Interviewer: The target is a DUF7344 domain-containing protein from Halostella, possibly just one domain of it.

Target sequence: MRIARAERWEEANDDSQDGTTDGQEHEVAVAESAARDAVSDPDRRYLLEYLLLNRYMVSRADVAAEVAARRGDGIREAVDDRRRKRVEVRLRHNHLPKLADAGLLEYDPTSTMVALSPDAEDAVRAAL

Starting nanobody, numbered sequentially along the chain like the target: QVQLVESGGGLVQAGDSLRLSCAASGRTDIPYYPGWFRQALGKEREFVAVISTISGRTYYTDSVKGRFTISRDNAKNTVYLQMNSLKPEDTAVYYCARSLNYWALRSTSEELYDYWGQGTQVTVSS

Computed backbone of the complex, before any changes:
Amino acid sequence: MRIARAERWEEANDDSQDGTTDGQEHEVAVAESAARDAVSDPDRRYLLEYLLLNRYMVSRADVAAEVAARRGDGIREAVDDRRRKRVEVRLRHNHLPKLADAGLLEYDPTSTMVALSPDAEDAVRAAL
Amino acid sequence: QVQLVESGGGLVQAGDSLRLSCAASGRTDIPYYPGWFRQALGKEREFVAVISTISGRTYYTDSVKGRFTISRDNAKNTVYLQMNSLKPEDTAVYYCARSLNYWALRSTSEELYDYWGQGTQVTVSS
């Protein structure tokens, strides 16, 4: 059922708190398109769901552990190290750079810290 | 533990420019969202500007857009507020602050900020 996505789209378009700019409406539309593309991959879907749980930055290793757990039975302590490392390699080289380039998150490869872009929060929530 | 120290305040004439600096020390090895707030005499402290140390993305209160520019020098752990076309209503104590919450890039709430400087006075005379 995709009715909720349409409702979230309308809520995202009502984000006028920071003043009147035509750029605001364009950025919302770009974020929504990028979010729809992003969730076509299960690992990207899992990482975005994780980032929506809080507004603080998290490490790439923490994201990898969560994504690996969601592929299994959802228990992070049960995820073996090899599975976690395989996920982290894909995050480092593919998913995190791709999502940062799309404007959905901010990623610092040196510190490995990841944070959702505040502009992307509504679009990601709607696409999931 | 983080310490934030503002500098660069002073007395200027309307229309002048002034640059404030905020030097951070301590635990600055991860990204964060430094910003500026101000408090005029008899008023509540209000948000001015914030920047991401990851991307350089900024957010400003409406009354300073086009006149103030926040910037950063990550190598020096220093954030700047360039204030151009100053007006008497810009007179306030200016505070540097830091948040670890990315919603700071879209919010004016001081509750998102966990470390604060002592403030530096800016006075704009007509």

Designer: All structures and outcomes here are computed predictions, and none has been confirmed by experiment.

Interviewer: Tell me whether R106->K, in the binder's CDR3, affects binding.

Designer: It seems to: predicted binding improves, and this candidate becomes the baseline. Arginine forms salt bridges with the target's D15 and D119, rests against its P118 and hydrogen-bonds to that proline's backbone. Lysine keeps only the D119 bridge and the contact with P118, so the contacts don't explain the gain.

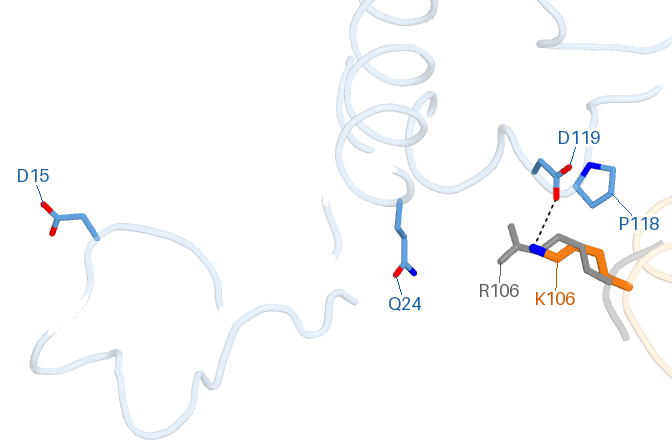
R106->K near the target's D15, P118 and D119, with the old side chain gray, the new one orange and target residues blue. Each close-up shows one of several predicted models, with close polar atoms joined by dashes; the text follows the consensus of the predictions, so the two can differ.

Interviewer: Would K106->T be a gain or a loss?

Designer: A large predicted loss. Threonine still touches the target's P118, but it is short and uncharged, and the salt bridge to the target's D119 disappears as the binder shifts. That suggests the position needs a positive charge with some reach.

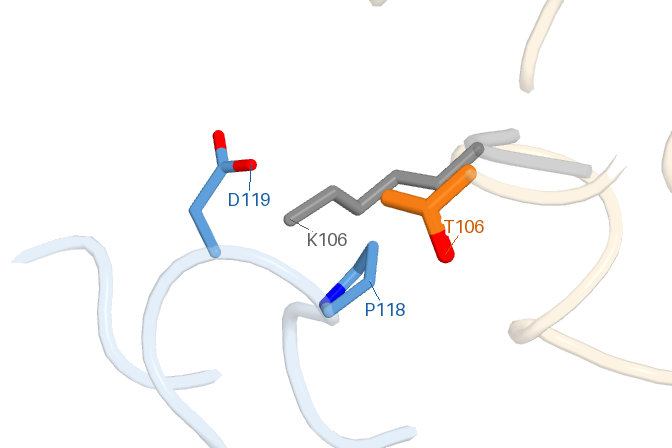
K106->T beside the target's P118 and D119.

Interviewer: What happens to binding with K106->Y?

Designer: It likely falls sharply. The binder can't be placed reliably, so there are no new contacts to read. Tyrosine has length but cannot replace lysine's charge pairing with the target's D119, which fits the same inference. K106 stays.

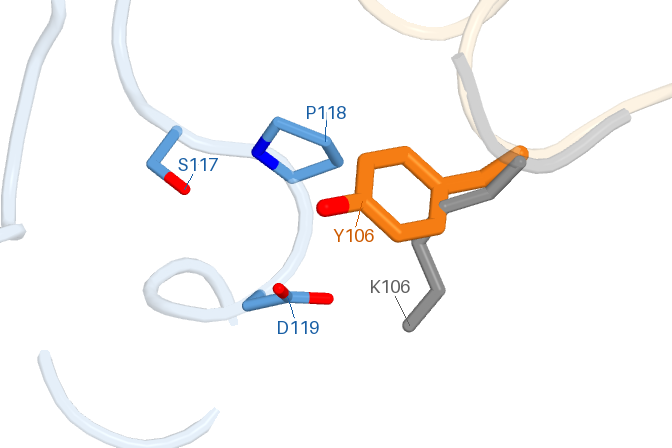
K106->Y overlaid on the baseline pose, near the target's S117, P118 and D119.

Interviewer: Could S55->R, in CDR2, give the binder a tighter hold?

Designer: No, a looser hold is predicted. Serine hydrogen-bonds to the target's E106. Arginine might seem a natural partner for that glutamate, yet it only lies against it and bonds instead to the backbone of the target's A100, with the binder repositioned. A small hydroxyl probably fits this spot better.

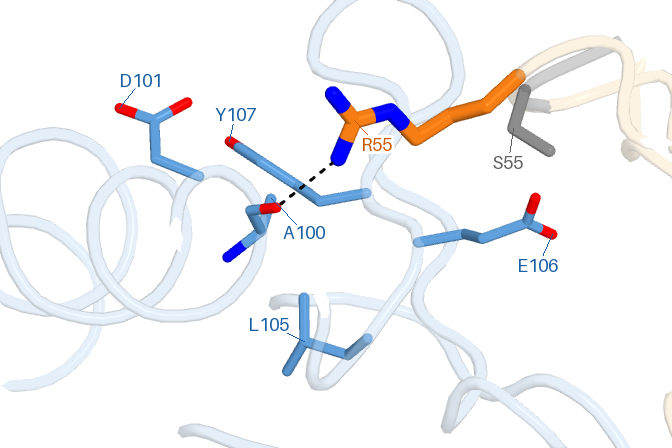
S55->R near the target's A100 and E106, with the old binder superposed on the new pose.

Interviewer: Tell me whether R57->K/W103->K, in CDR2 and CDR3, affects binding.

Designer: It seems to: modelled binding weakens. The binder's R57 lies against the target's P118 and pairs with its D119, whereas lysine merely grazes the target's E106. The binder's W103 covers the target's R55 and P118; lysine there bridges to the target's E121 but brings positive charge close to that R55. The binder also moves, and either edit could be responsible.

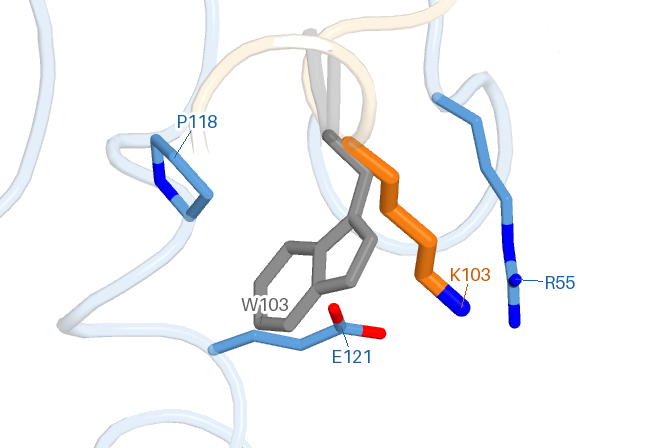
W103->K among the target's R55, P118 and E121, with the old binder superposed on the new pose.

Interviewer: Would N101->D, in CDR3, be a gain or a loss?

Designer: A loss, by the prediction. Like asparagine, aspartate sits against the target's R55 and Y56, and it adds a salt bridge to that arginine. However, the binder's L100 loses the target's Y56, and the binder's W103 loses the target's P118. The new charge pair may not repay the disturbance to the loop.

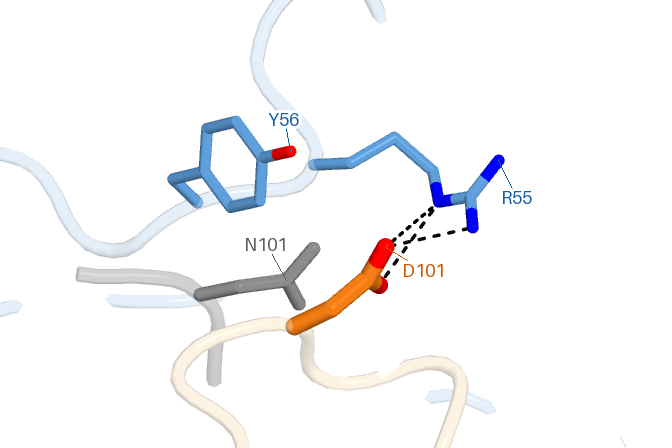
N101->D beside the target's R55 and Y56.

Interviewer: What happens with I54->F/N101->S?

Designer: Binding likely drops steeply, and no dependable arrangement emerges. In the baseline, I54 of CDR2 lies on the target strand carrying E106 and D108, while the binder's N101 meets the target's R55 and Y56. Phenylalanine adds bulk and serine shortens the reach, but I can't separate their effects.

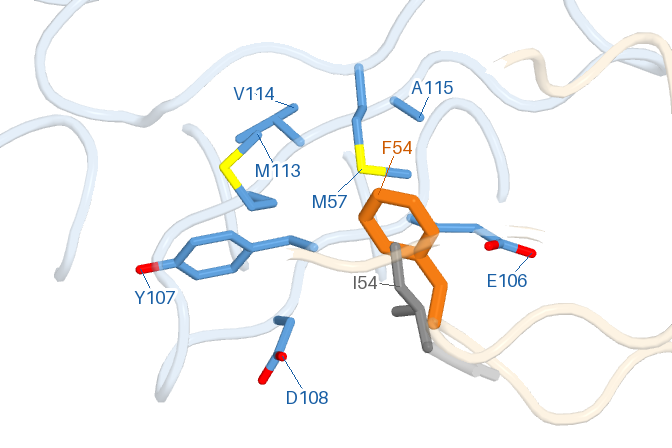
I54->F overlaid on the baseline pose, near the target's E106, Y107 and D108.

Interviewer: Could P31->F, in CDR1, tighten the hold?

Designer: No, the computed hold is looser. Proline nestles against the target's M57, S111 and M113. Phenylalanine might be expected to suit methionines, but it finds no lasting contact. The binder resettles with its Y32 against both methionines and its I30 off the target's M113. Hydrophobic bulk alone doesn't appear to be enough here.

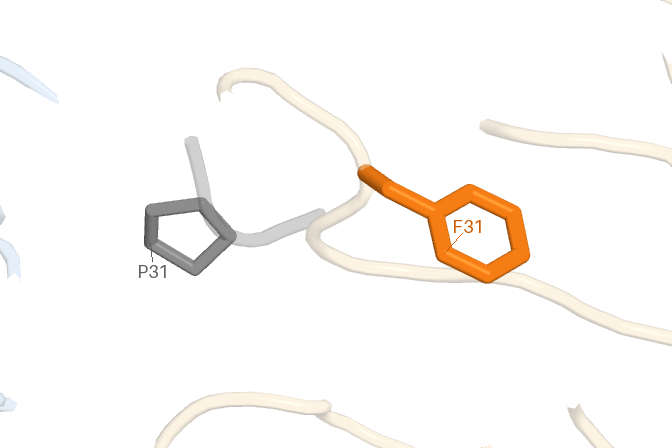
P31->F with the old binder superposed on the new pose and no target residue near enough to draw.

Interviewer: Tell me whether Y102->K, in CDR3, affects binding.

Designer: It seems to: predicted binding weakens greatly. Tyrosine lies across the target's R55 and its stretch from A115 to P118, hydrogen-bonds to its E121, and makes a backbone-to-backbone bond with that R55. Lysine keeps the backbone bond, reaches the target's N54 backbone and forms a salt bridge with E121, but loses L116 and S117. The binder shifts, and its K106 parts from the target's D119. Charge seems a poor substitute for a ring tipped with a hydroxyl.

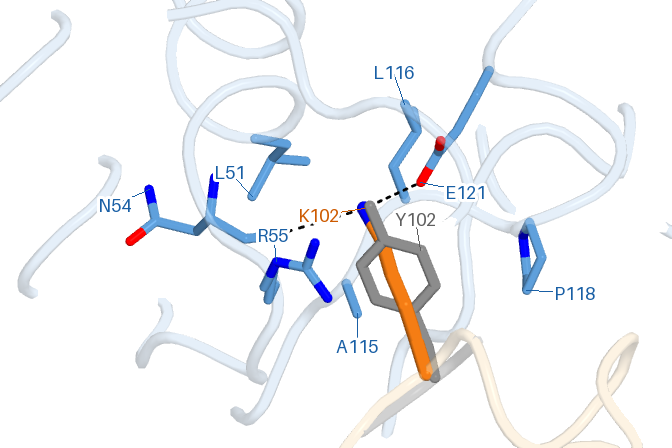
Y102->K among the target's N54, R55, P118 and E121, with the old binder superposed on the new pose.

Interviewer: Would N101->E be a gain or a loss?

Designer: A heavy predicted loss, with the binder's placement left uncertain. Glutamate could in principle pair with the target's R55, but as with aspartate, a complementary charge brings no benefit. Its extra length may fit poorly where asparagine meets the target's R55 and Y56.

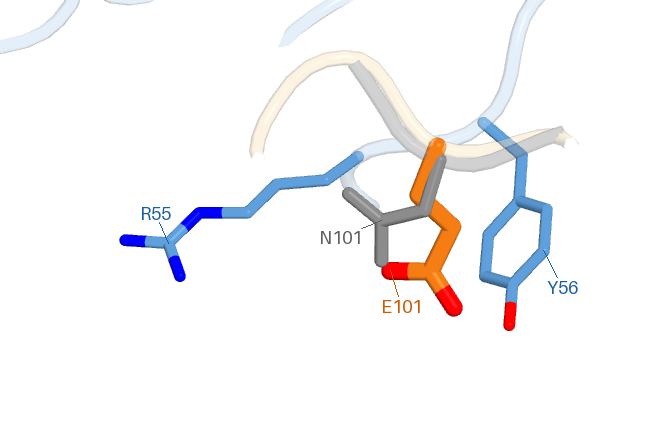
N101->E overlaid on the baseline pose, beside the target's R55 and Y56.

Interviewer: What happens with N101->I?

Designer: Binding likely goes down a long way. Isoleucine keeps contact with the target's Y56 but loses its R55, and the bridge from the binder's K106 to the target's D119 breaks too. Taken with the acidic edits, this suggests that a compact, neutral, polar side chain best supports the loop.

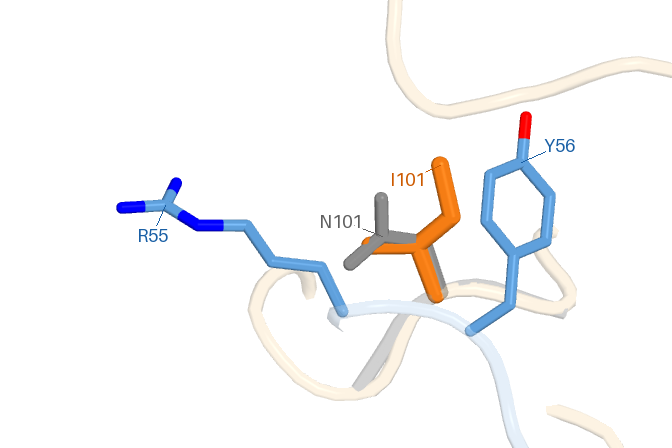
N101->I beside the target's R55 and Y56, with the old binder superposed on the new pose.

Interviewer: Could L105->Y, in CDR3, give a tighter hold?

Designer: No, a much looser one is predicted. Leucine makes a nonpolar contact with the ring of the target's P118. Tyrosine may be too large for that space, though with no trustworthy model of this complex, that is a guess.

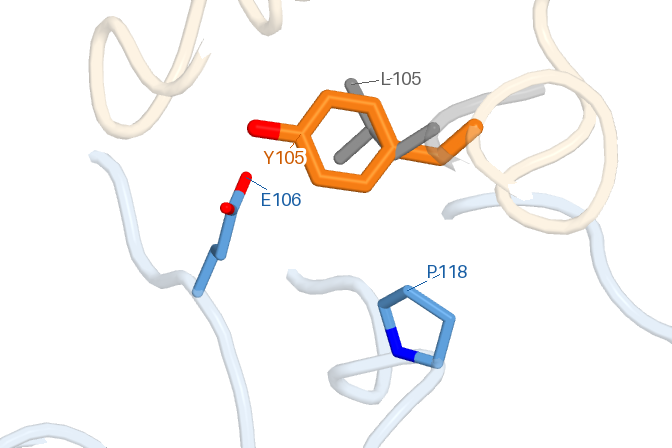
L105->Y overlaid on the baseline pose, near the target's E106 and P118.

Interviewer: Tell me whether L100->V/Y102->F, both in CDR3, affects binding.

Designer: It seems to: computed binding is far weaker. The binder's L100 touches the target's Y56 and shares a backbone hydrogen bond with its M57; valine does neither. Phenylalanine at 102 still meets the target's R55, A115 and P118, but has no hydroxyl for its E121, and the backbone bond to that R55 vanishes as the binder moves. Both edits look conservative, and neither can be blamed alone.

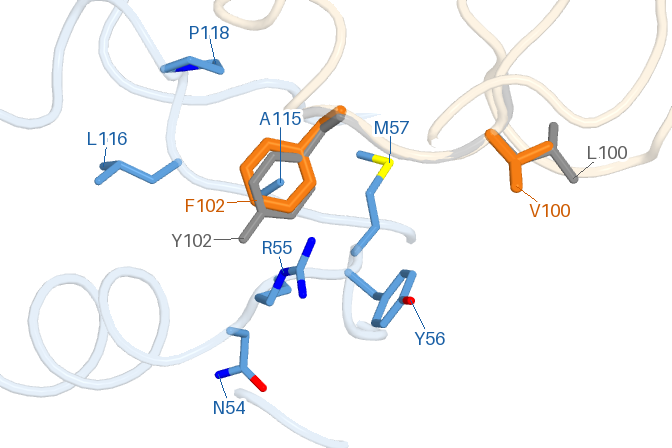
L100->V/Y102->F near the target's R55, Y56, M57 and P118, with the old binder superposed on the new pose.

Interviewer: Would S55->E/R57->P, both in CDR2, be a gain or a loss?

Designer: A large loss in the prediction, which settles on no reliable binding position. Glutamate puts a negative charge where serine bonds to the target's acidic E106. Proline removes the charge that pairs with the target's D119 and constrains the backbone. Either could plausibly do the damage.

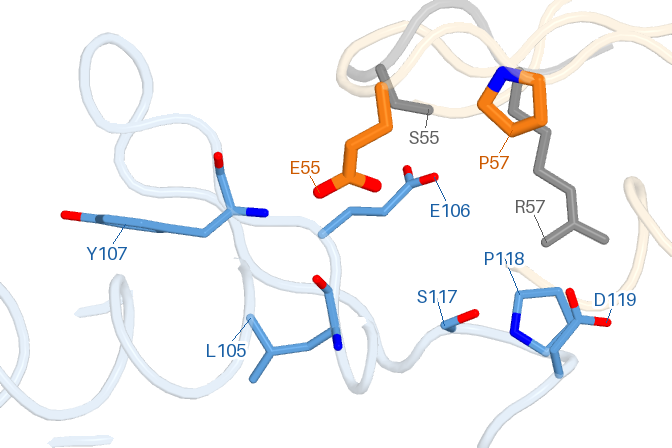
S55->E/R57->P overlaid on the baseline pose, near the target's E106, P118 and D119.

Interviewer: What happens with N101->T/Y102->V?

Designer: Binding likely goes down. Threonine keeps the target's Y56 and hydrogen-bonds to its R55 backbone. Valine touches the target's E106, A115 and P118 but makes neither of tyrosine's hydrogen bonds. The binder reorients, losing its K106 salt bridge, while its Y32 gains bonds to the target's D108 and S111. Those may cushion the loss, but the edits' separate roles are unclear.

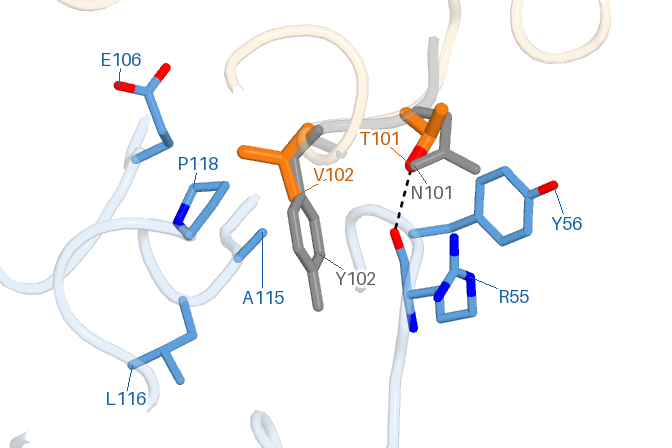
N101->T/Y102->V near the target's R55, Y56, A115 and P118, with the old binder superposed on the new pose.

Interviewer: Could P31->L/Y102->W tighten the hold?

Designer: No, the predicted hold is far looser, and the complex has no well-defined arrangement. Leucine replaces the rigid proline beside the target's methionines. Tryptophan is aromatic, but it is broader than tyrosine and lacks the hydroxyl that reaches the target's E121. I can't tell which edit matters more.

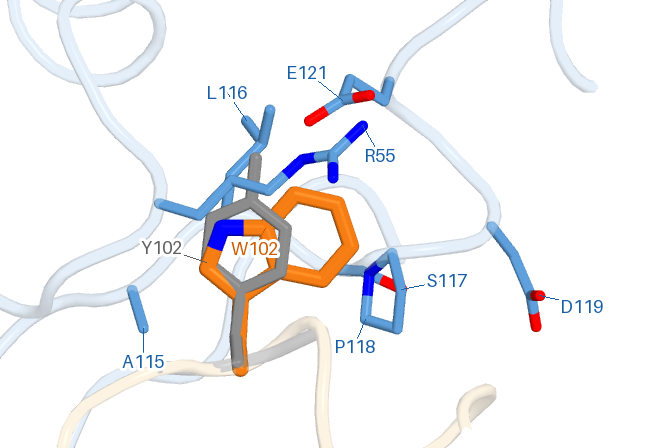
Y102->W overlaid on the baseline pose, among the target's R55, A115, P118 and E121.

Interviewer: Tell me whether Y102->L affects binding.

Designer: It seems to: modelled binding weakens severely, with no credible placement of the binder. Leucine offers neither a flat ring to lie between the target's R55 and P118 nor a hydroxyl for its E121. As a lone edit, it strengthens the case that tyrosine itself matters.

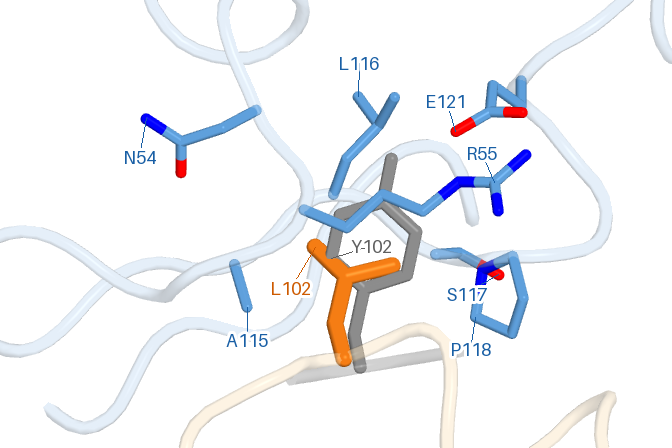
Y102->L overlaid on the baseline pose, among the target's R55, L116, P118 and E121.

Interviewer: Would I30->H/P31->K, both in CDR1, be a gain or a loss?

Designer: A predicted gain, making this candidate the new baseline. Histidine gives up isoleucine's contact with the target's M113. Lysine loses proline's contact with the target's S111 but stays against its M57 and M113, presumably through its long carbon chain.

The binder shifts so that its I54 also meets the target's M113, V114 and A115, while its L100 and N101 leave the target's Y56 and its Y102 leaves A115. The wider reach of I54 may help, but it also appears in the R57->K/W103->K candidate, so it is no guarantee. Neither edit can take the credit alone.

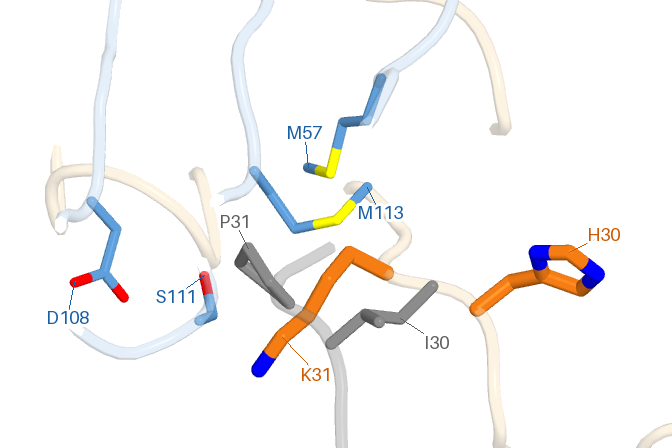
I30->H/P31->K near the target's M57, D108, S111 and M113.

Interviewer: Which design comes out best overall?

Designer: The one carrying I30->H/P31->K/R106->K. It is predicted to bind better than the starting nanobody, with moderate confidence in the modelled interface.

Its sequence: QVQLVESGGGLVQAGDSLRLSCAASGRTDHKYYPGWFRQALGKEREFVAVISTISGRTYYTDSVKGRFTISRDNAKNTVYLQMNSLKPEDTAVYYCARSLNYWALKSTSEELYDYWGQGTQVTVSS

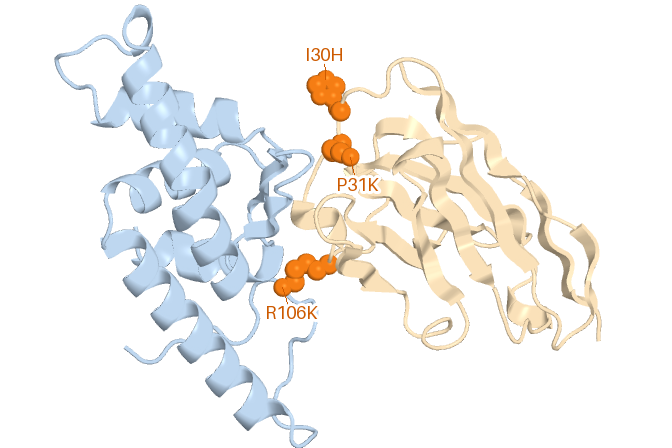
The whole final complex, with the target pale blue, the binder pale orange and side chains that differ from the start as orange spheres.

Interviewer: What does this target want from a binder?

Designer: The predictions favor a CDR3 gathered around the target's P118. Tyrosine at binder position 102 is central, with its ring against the target's R55, L116 and P118, its hydroxyl bonded to E121 and its backbone bonded to R55. Beside it, the binder's W103 and L105 supply aromatic and aliphatic surface for that proline. The target's D119 is best met by positive charge, from lysine at binder position 106 and arginine at 57.

In CDR2, they favor small hydroxyls, S52 and S55, facing the target's E106, and the aliphatic I54 on the target's strands. In CDR1, K31 and Y33 cover the target's methionine patch, though K31 is supported only together with H30. Some of these residues, including S52 and Y33, are backed by their contacts alone.

The predictions argue against replacing the binder's Y102 or N101, removing the charge at its position 106, or putting a large ring at its 31 or 105. They also warn against adding a charge just because an opposite one is nearby: new salt bridges repeatedly come with lost contacts elsewhere and weaker predicted binding.